# Shaping a minibinder for the SMYD3 SET domain

How does a small helical protein grip a surface where acidic and basic side chains lie among hydrophobic ones and exposed backbone? Covering nonpolar atoms is favorable, but polar groups stripped of water need new partners. Here that surface belongs to the SET domain of mouse SMYD3, a histone-lysine N-methyltransferase, and the binder is a 63-residue design with two helices. All structures and binding outcomes below are computed, not measured.

Target sequence: LKVEKFTTANRGNGLRAVAPLRPGELLFRSDPLAYTVCKGSRGVVCDRCLLGKEKLMRCSQCRIAKYCSAKCQKKAWPDHRRECSCLKSCKPRYPPDSVRLLGRVIVKLMDEKPSESEKLYSFYDLESNISKLTEDKKEGLRQLAMTFQHFMREEIQDASQLPPSFDLFEAFAKVICNSFTICNAEMQEVGVGLYPSMSLLNHSCDPNCSIVFNGPHLLLRAVREIEAGEELTICYL

Starting binder: MSRVEELIELIEKVAKYYDFMAERYEKYGKNGPEETKEVFEQILKKQAHKLKKLIKELEEELQ

A model of the two together, with the target as the first chain:
């Protein structure tokens, strides 16, 4: 492993190099903990692989989720199964991307299998930054939580159907400040996802790393010479 | 701050990042390994696309 988590008293958590790194070098790769197609690309790209196709097949039950192939549809079913009836019942409306994304996060967190996306930093570890939010933004998070409860009401009726000690307000705060926009090869925004280990990356206007997407798969690459122990940064812009 | 002023500031920040990455493309990518060249090309394509969007948005605000 070429990277490691570190913590400082004045800046909190970060990611640093274990050894010297050269420009272009691959430092880390991750599938998302959870992801979803974004609003602007819904119906244009496959919900699973995020590739565009002239003709997409749709889930016969909800008629919302669309796929480039039966293979993608079948492989997406574990992630789609619990949201499927909720999407059907919501028609003609559609949930905000963050609401659909959180539903998929919950499904994954209730799964017994550990996620490689959380190898260095978990969803529970993610910063929420609630203390730094304006009252307007806090009210926005409350509205998202209420929208989520309505959207998922057929699948989530009480706390036993959520991860232990799960707080929707805090969860949305984490989603909002830690979501990654997924871009395709044509630089179109096609999805949004959570990559908890990569949330350790702090911002720099003159960064030493960059994130590249291959569908929903994330690659972290060096963009200059990096010394052992040096903090890794990306440009959030 | 007005939306026009916000867009000008964002354009300046994206343009500066683009310039940093263009310099590194010349230094590390242009005559370097194909994989490294592709990394910088993807970064430059993304920032160029973002600049185009911000400029279009600014033009709309100035109408």
């Amino acid at each position: 492993l070429k990277v490691e988590k570190f913590t400082t008293a004045n800046r909190g958590n970060g990611l640093r190099a274990v050894a010297p790194l050269r420009p272009g070098e691959l430092l880390f790769r991750s599938d998302p903990l959870a992801y979803t197609v974004c609003k602007g690309s819904r119906g244009v790209v496959c919900d699973r692989c995020l590739l565009g196709k002239e003709k997409l097949m749709r889930c016969s039950q909800c008629r919302i989720a669309k796929y480039c192939s039966a293979k993608c549809q079948k492989k997406a079913w574990p992630d789609h199964r619990r949201e499927c009836s909720c999407l059907k019942s919501c028609k003609p409306r559609y949930p905000p991307d963050s609401v659909r994304l959180l539903g998929r996060v919950i499904v994954k967190l209730m799964d017994e299998k550990p996620s490689e996306s959380e190898k260095l930093y978990s969803f529970y570890d993610l910063e929420s930054n609630i203390s730094k939010l304006t009252e307007d933004k806090k009210e926005g998070l409350r509205q998202l939580a209420m929208t989520f409860q309505h959207f998922m009401r057929e699948e989530i009726q009480d706390a036993s159907q959520l991860p232990p000690s799960f707080d929707l307000f805090e969860a949305f705060a984490k989603v909002i400040c830690n979501s990654f926009t997924i871009c395709n090869a044509e630089m179109q925004e096609v999805g949004v996802g959570l990559y908890p280990s990569m949330s350790l990356l702090n911002h720099s206007c003159d960064p030493n790393c960059s994130i590249v997407f291959n569908g929903p798969h994330l690659l972290l690459r060096a963009v200059r010479e990096i010394e052992a122990g040096e903090e890794l940064t990306i440009c959030y812009l | 701050m007005s939306r026009v002023e916000e867009l000008i500031e964002l354009i300046e920040k994206v343009a500066k990042y683009y310039d940093f990455m263009a310099e590194r493309y010349e230094k590390y990518g242009k005559n370097g390994p194909e994989e490294t060249k592709e990394v910088f090309e993807q970064i430059l394509k993304k920032q160029a696309h973002k600049l185009k969007k911000l400029i279009k948005e600014l033009e709309e605000e100035l109408q």

Each trial mutates the best design so far, called the reference. Target residues are marked as such; all others belong to the binder.

## 1. F20K/R24Y/K50P

F20 rests on target D206. R24 forms a salt bridge with that aspartate and a hydrogen bond to the target P207 backbone, while K50 bonds to the target L237 backbone. Is it correct that F20K/R24Y/K50P outperforms the reference?

Incorrect; predicted binding is far worse. Y24 lies against target V223 and R224 without arginine's polar links, and K20 and P50 hardly reach the target. The lost salt bridge and proline's tendency to break helices are both plausible causes.

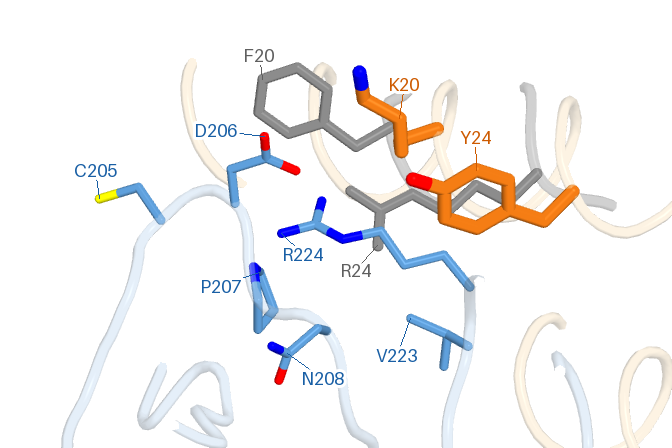
R24Y and F20K near target D206, P207 and R224, with old side chains gray, new ones orange and target residues blue. These views use one predicted model apiece and draw its polar contacts as dashes; the text counts only contacts that most of the models share.

## 2. K46W/H49M

K46 and H49 both lean on target M187. Would K46W/H49M be a step backward?

Yes, modelled binding worsens. Both replacements still touch target M187 and W46 adds target C183, but K45 loses its contact with the methionine. Tryptophan may be too bulky here, though its effect is not isolated.

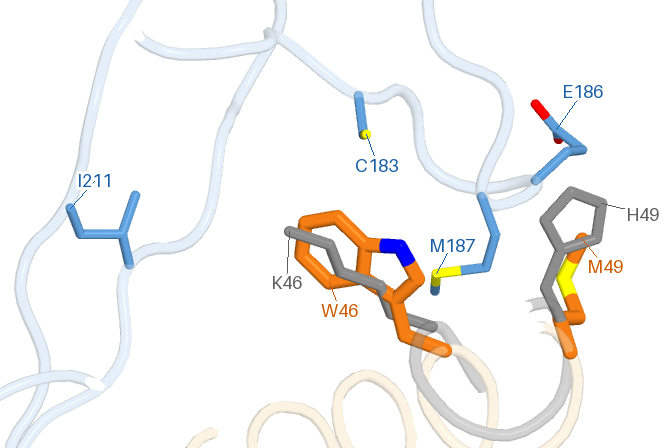
K46W and H49M beside target C183 and M187.

## 3. E38Q/Q47S

E38 has no lasting target contact, and Q47 only grazes target L237. True or false: E38Q/Q47S would outperform the reference?

True, by a slight predicted margin, and it becomes the reference. Neither new residue steadily touches the target, so the contacts do not explain the gain.

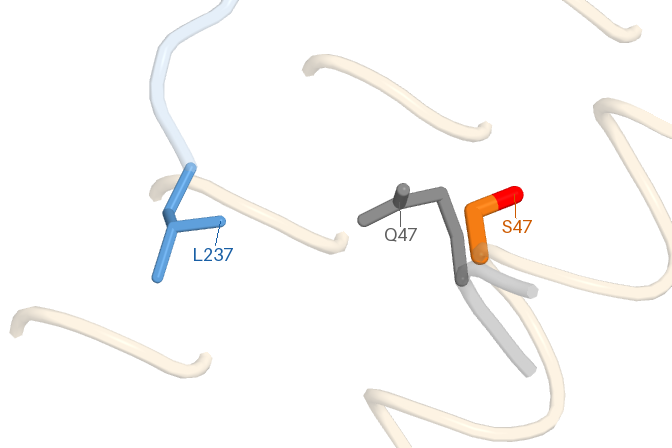
Q47S near target L237.

## 4. Y28K/H49V/K50V

Y28 lies against target P23 and R224, H49 against target M187, and K50 against target L237. Is it correct to say that Y28K/H49V/K50V beats the reference?

Incorrect; it is predicted to underperform by a wide margin. The binder cannot be placed reliably, so its new contacts are unknown. Losing the tyrosine ring may matter, as may adding valines, which favor helices only weakly.

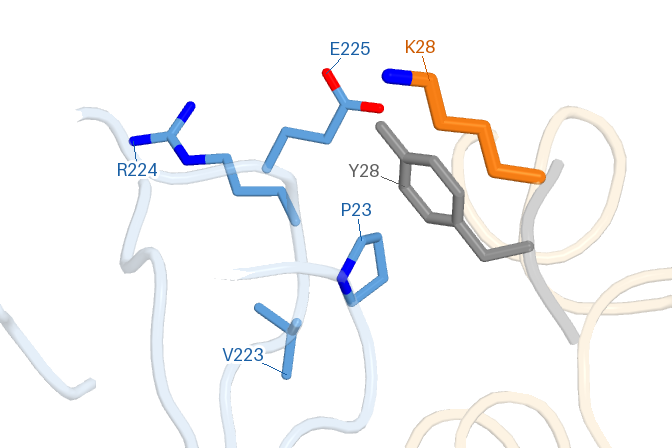
Y28K with target P23 and R224.

## 5. K46R

K46, in the second helix, sits against target M187. Would K46R set the binder back?

No, in the prediction it is more like standing still, and the reference stays. R46 touches target C183 as well as M187, and Y28 reaches target E225. Arginine preserves lysine's charge and long stem, which may explain the tie.

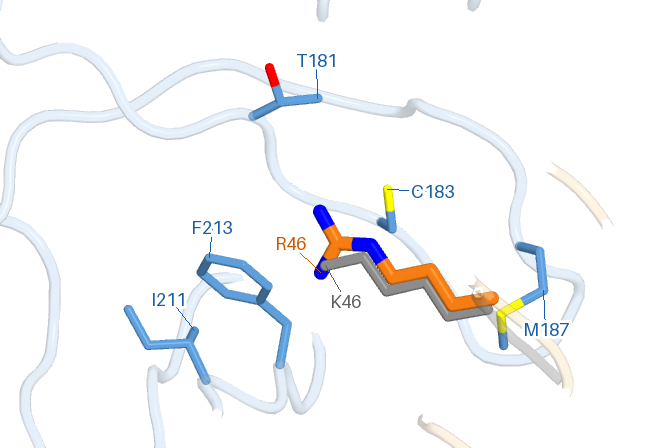
K46R beside target C183 and M187.

## 6. F20N/E35Q/K46L

F20 covers target C205 and D206, E35 forms a salt bridge with target R221, and K46 touches target M187. True or false: F20N/E35Q/K46L would bind better than the reference?

False, the two are predicted to tie. N20 hydrogen-bonds to target D206, L46 keeps target M187, and Q35 loses the salt bridge. New bonds from R24 and T36 to the target backbone may help offset that loss.

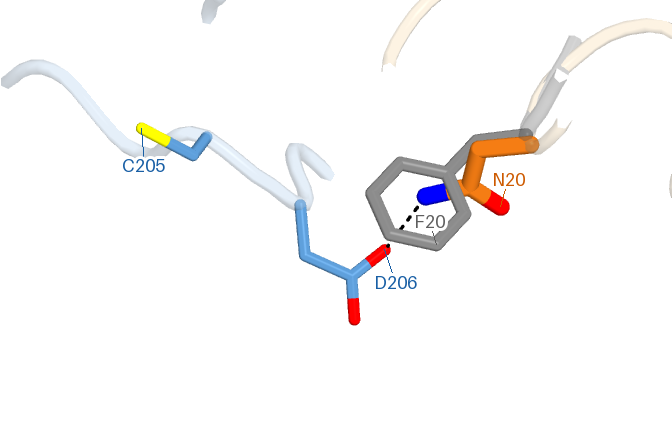
F20N next to target C205 and D206.

## 7. R24E/Y28W

R24 pairs with target D206 and bonds to the target P207 backbone; one turn along, Y28 meets target P23 and R224. Is it correct that R24E/Y28W improves on the reference?

Incorrect; computed binding is far worse, and no dependable bound arrangement emerges. Glutamate would plausibly repel target D206, although the larger ring at position 28 could also contribute.

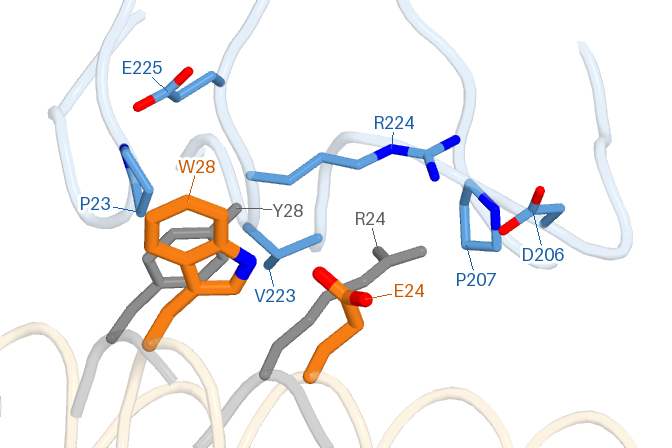
R24E and Y28W among target P23, D206 and R224.

## 8. K56R

K56, late in the second helix, makes no steady contact with the target. Would K56R be a step backward?

No, predicted binding stays about level. R56 also stays clear of the target, as might be expected of a conservative swap outside the interface. Y28 gains a hydrogen bond to target E225 without evident benefit.

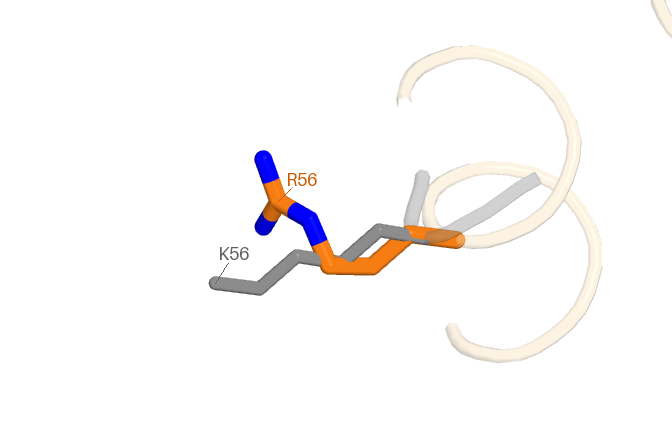
K56R, with no target residue close enough to draw.

## 9. Y28D/K46I

Y28 contacts target P23 and R224, and K46 contacts target M187. True or false: Y28D/K46I would outperform the reference?

False, it is predicted to fall far short, with a placement too uncertain to read contacts from. A short, charged aspartate probably cannot replace tyrosine's broad surface, but isoleucine may share the blame.

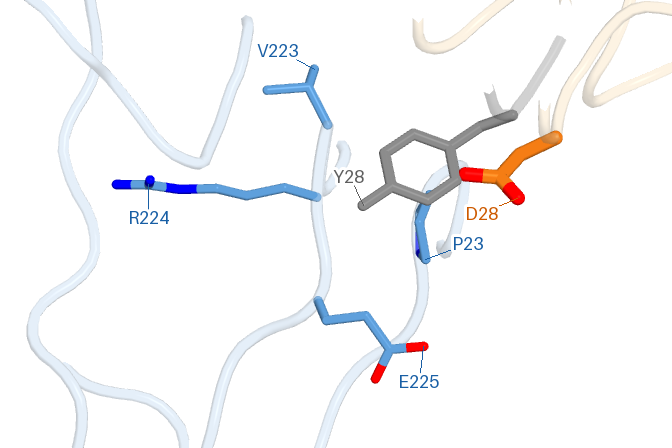
Y28D near target P23, R224 and E225.

## 10. F20L

The F20 ring, on the first helix, lies over target C205 and D206. Is it correct to say that F20L outperforms the reference?

Correct; predicted binding improves, and F20L joins E38Q/Q47S in the reference. L20 keeps the contact with target D206 and gives up target C205. A smaller, more flexible hydrophobic side chain may fit more easily beside the salt bridge that R24 makes.

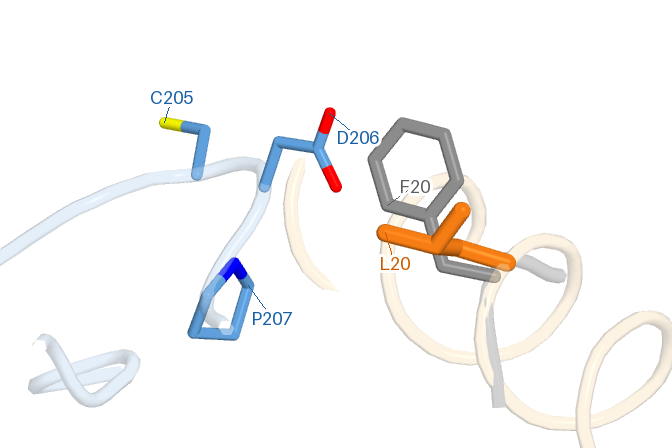
F20L beside target C205, D206 and P207.

## 11. H49I

In this reference, H49 both touches target M187 and hydrogen-bonds to its backbone. Would H49I be a step backward?

No, the modelled binder holds its ground, and the reference is unchanged. I49 keeps the contact without the bond, and K53 loses a salt bridge to target E189. New contacts from Y28 to target E225 and from Q42 to target M187 may compensate.

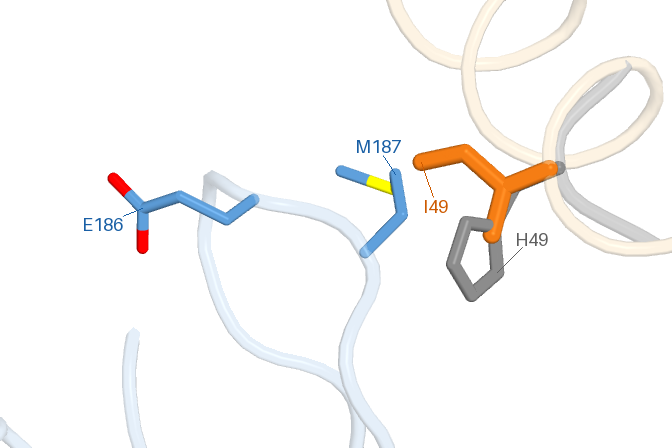
H49I with target E186 and M187.

## 12. S2T/K46R

S2 sits in a loop with no steady target partner, while K46 rests on target M187. True or false: S2T/K46R would beat the reference?

False, the computed result is a tie. T2 remains unengaged, and R46 adds hydrogen bonds to target S210 and the target I211 backbone. Meanwhile, target M187 loses its contact with K45 and its bond to H49, perhaps cancelling the gain.

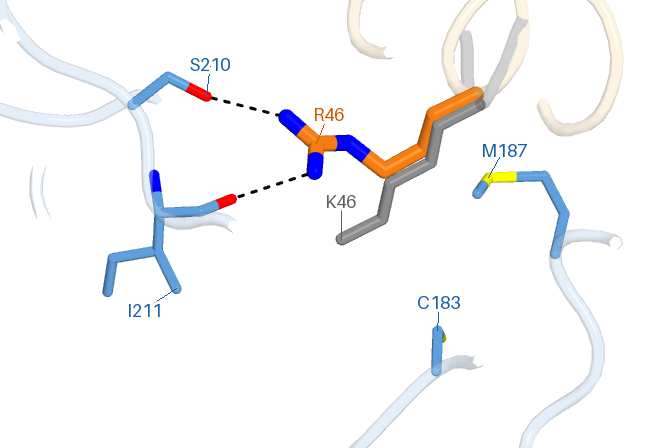
K46R among target M187, S210 and I211.

## 13. E35W

E35, on the second helix, lies against target R221 and pairs with its positive charge. Is it correct that E35W outperforms the reference?

Incorrect; it is predicted to underperform. W35 settles against target G24 and E25 instead, and K45 and H49 lose hydrogen bonds to the target backbone. The new packing apparently fails to repay those bonds and the salt bridge.

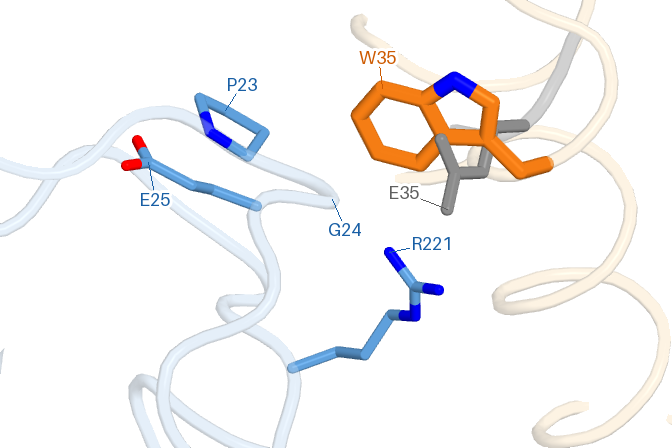
E35W near target G24, E25 and R221.

## 14. V4A/D19N/H49L

V4 and D19 have no stable target contacts, whereas H49 touches target M187 and bonds to its backbone. Would V4A/D19N/H49L set the binder back?

No, expected binding is much the same. A4 and N19 stay off the interface, and L49 still meets target M187. K45 trades its bond to target A185 for contact with target E186, and K53 loses its salt bridge. Nonpolar contact seems sufficient at position 49.

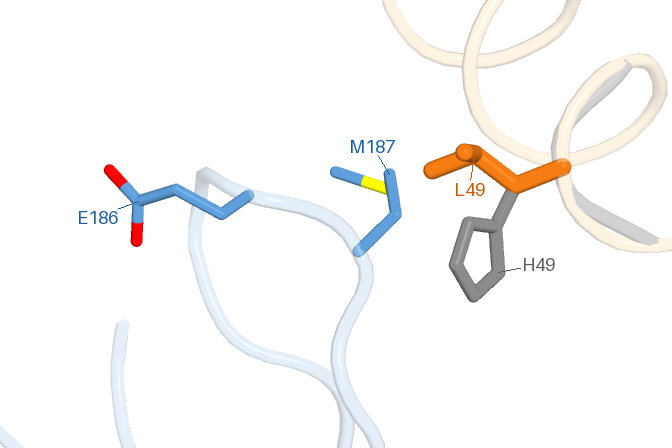
H49L beside target E186 and M187.

## 15. Q42R

Q42 only brushes target M187 and V212. True or false: Q42R would outperform the reference?

False, the two tie in the prediction. The longer R42 presses on both residues and hydrogen-bonds to the target F213 backbone, while K45 lets go of target M187. The cost of immobilizing and dehydrating arginine may absorb the benefit.

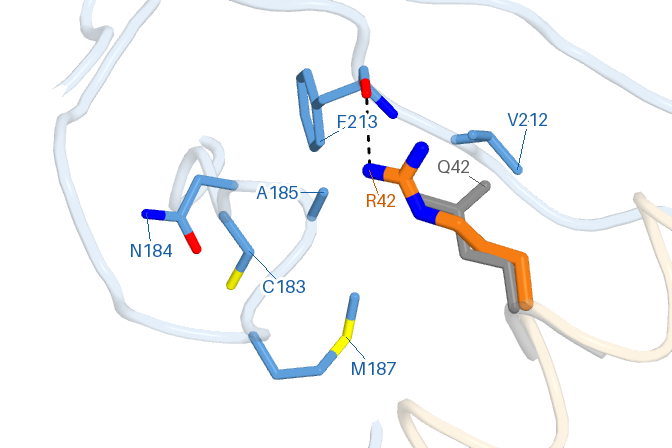
Q42R among target M187, V212 and F213.

## 16. E9D/K46R/H49I

E9 has no regular target partner. K46 and H49 both touch target M187, with H49 also bonding to its backbone. Is it correct to say that E9D/K46R/H49I beats the reference?

Correct; it is predicted to do slightly better and becomes the reference. R46 bonds to the target N184 backbone, I49 touches target E186, and both keep target M187. D9 stays off the interface. K46R and H49I each tied alone, so they may work better together, but E9D could also contribute.

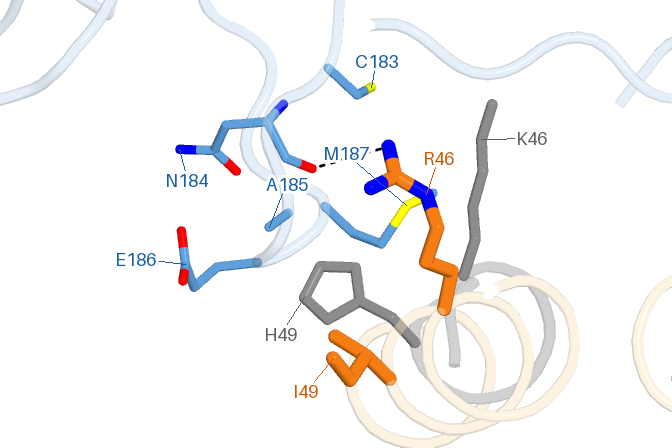
K46R and H49I along target N184, E186 and M187.

## 17. R24Y/Y28E/R46K

R24 pairs with target D206 and bonds to the backbone of target P207 and V223. Y28 covers target P23, R224 and E225, and R46 bonds to target N184. Would R24Y/Y28E/R46K be a step backward?

Yes, predicted binding worsens. The binder shifts, Y24 offers target D206 a hydrogen bond in place of the salt bridge, E28 finds no steady partner, and K46 keeps only target M187. E35 also loses its salt bridge. Weaker anchoring of the first helix is a likely cause, though the mutations are not separated.

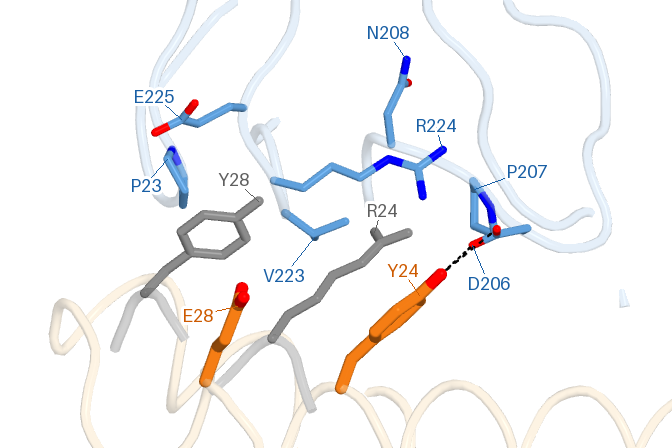
R24Y and Y28E near target P23, D206 and R224.

## The resulting design

The best design comes from trial 16 and carries E9D/F20L/E38Q/K46R/Q47S/H49I. Its predicted binding is far better than that of the start, and its interface is modelled with confidence.

Final binder: MSRVEELIDLIEKVAKYYDLMAERYEKYGKNGPEETKQVFEQILKRSAIKLKKLIKELEEELQ

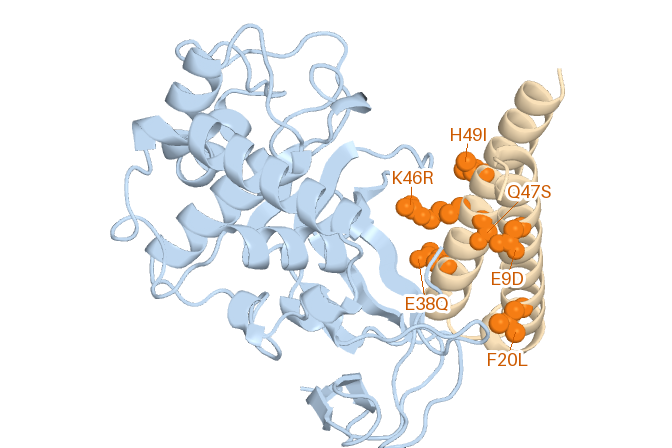
The whole final complex, with the target pale blue, the binder pale orange and side chains that differ from the start as orange spheres.

## What this target wants

On the first helix, the predictions favor arginine at 24, linking target D206 to nearby backbone, and tyrosine at 28, covering target P23 and R224. Every variant that replaces either fares worse, although neither is ever changed alone. Leucine in place of phenylalanine at 20 is the only gain traced to a single mutation. Y17, M21, T36, V39 and F40 supply further packing, but their alternatives are untested.

On the second helix, the predictions favor glutamate at 35 opposite target R221, though glutamine is tolerated in one combination. Around target M187 they are more permissive, with a slight edge for the design bearing arginine at 46 and isoleucine at 49.

They argue against tryptophan at 35 and, less certainly because other mutations came along, against acidic residues at 24 or 28, lysine at 28, tryptophan at 46, and proline or valine at 50. Extra contacts alone often leave predicted binding unchanged, so weigh each against what it displaces.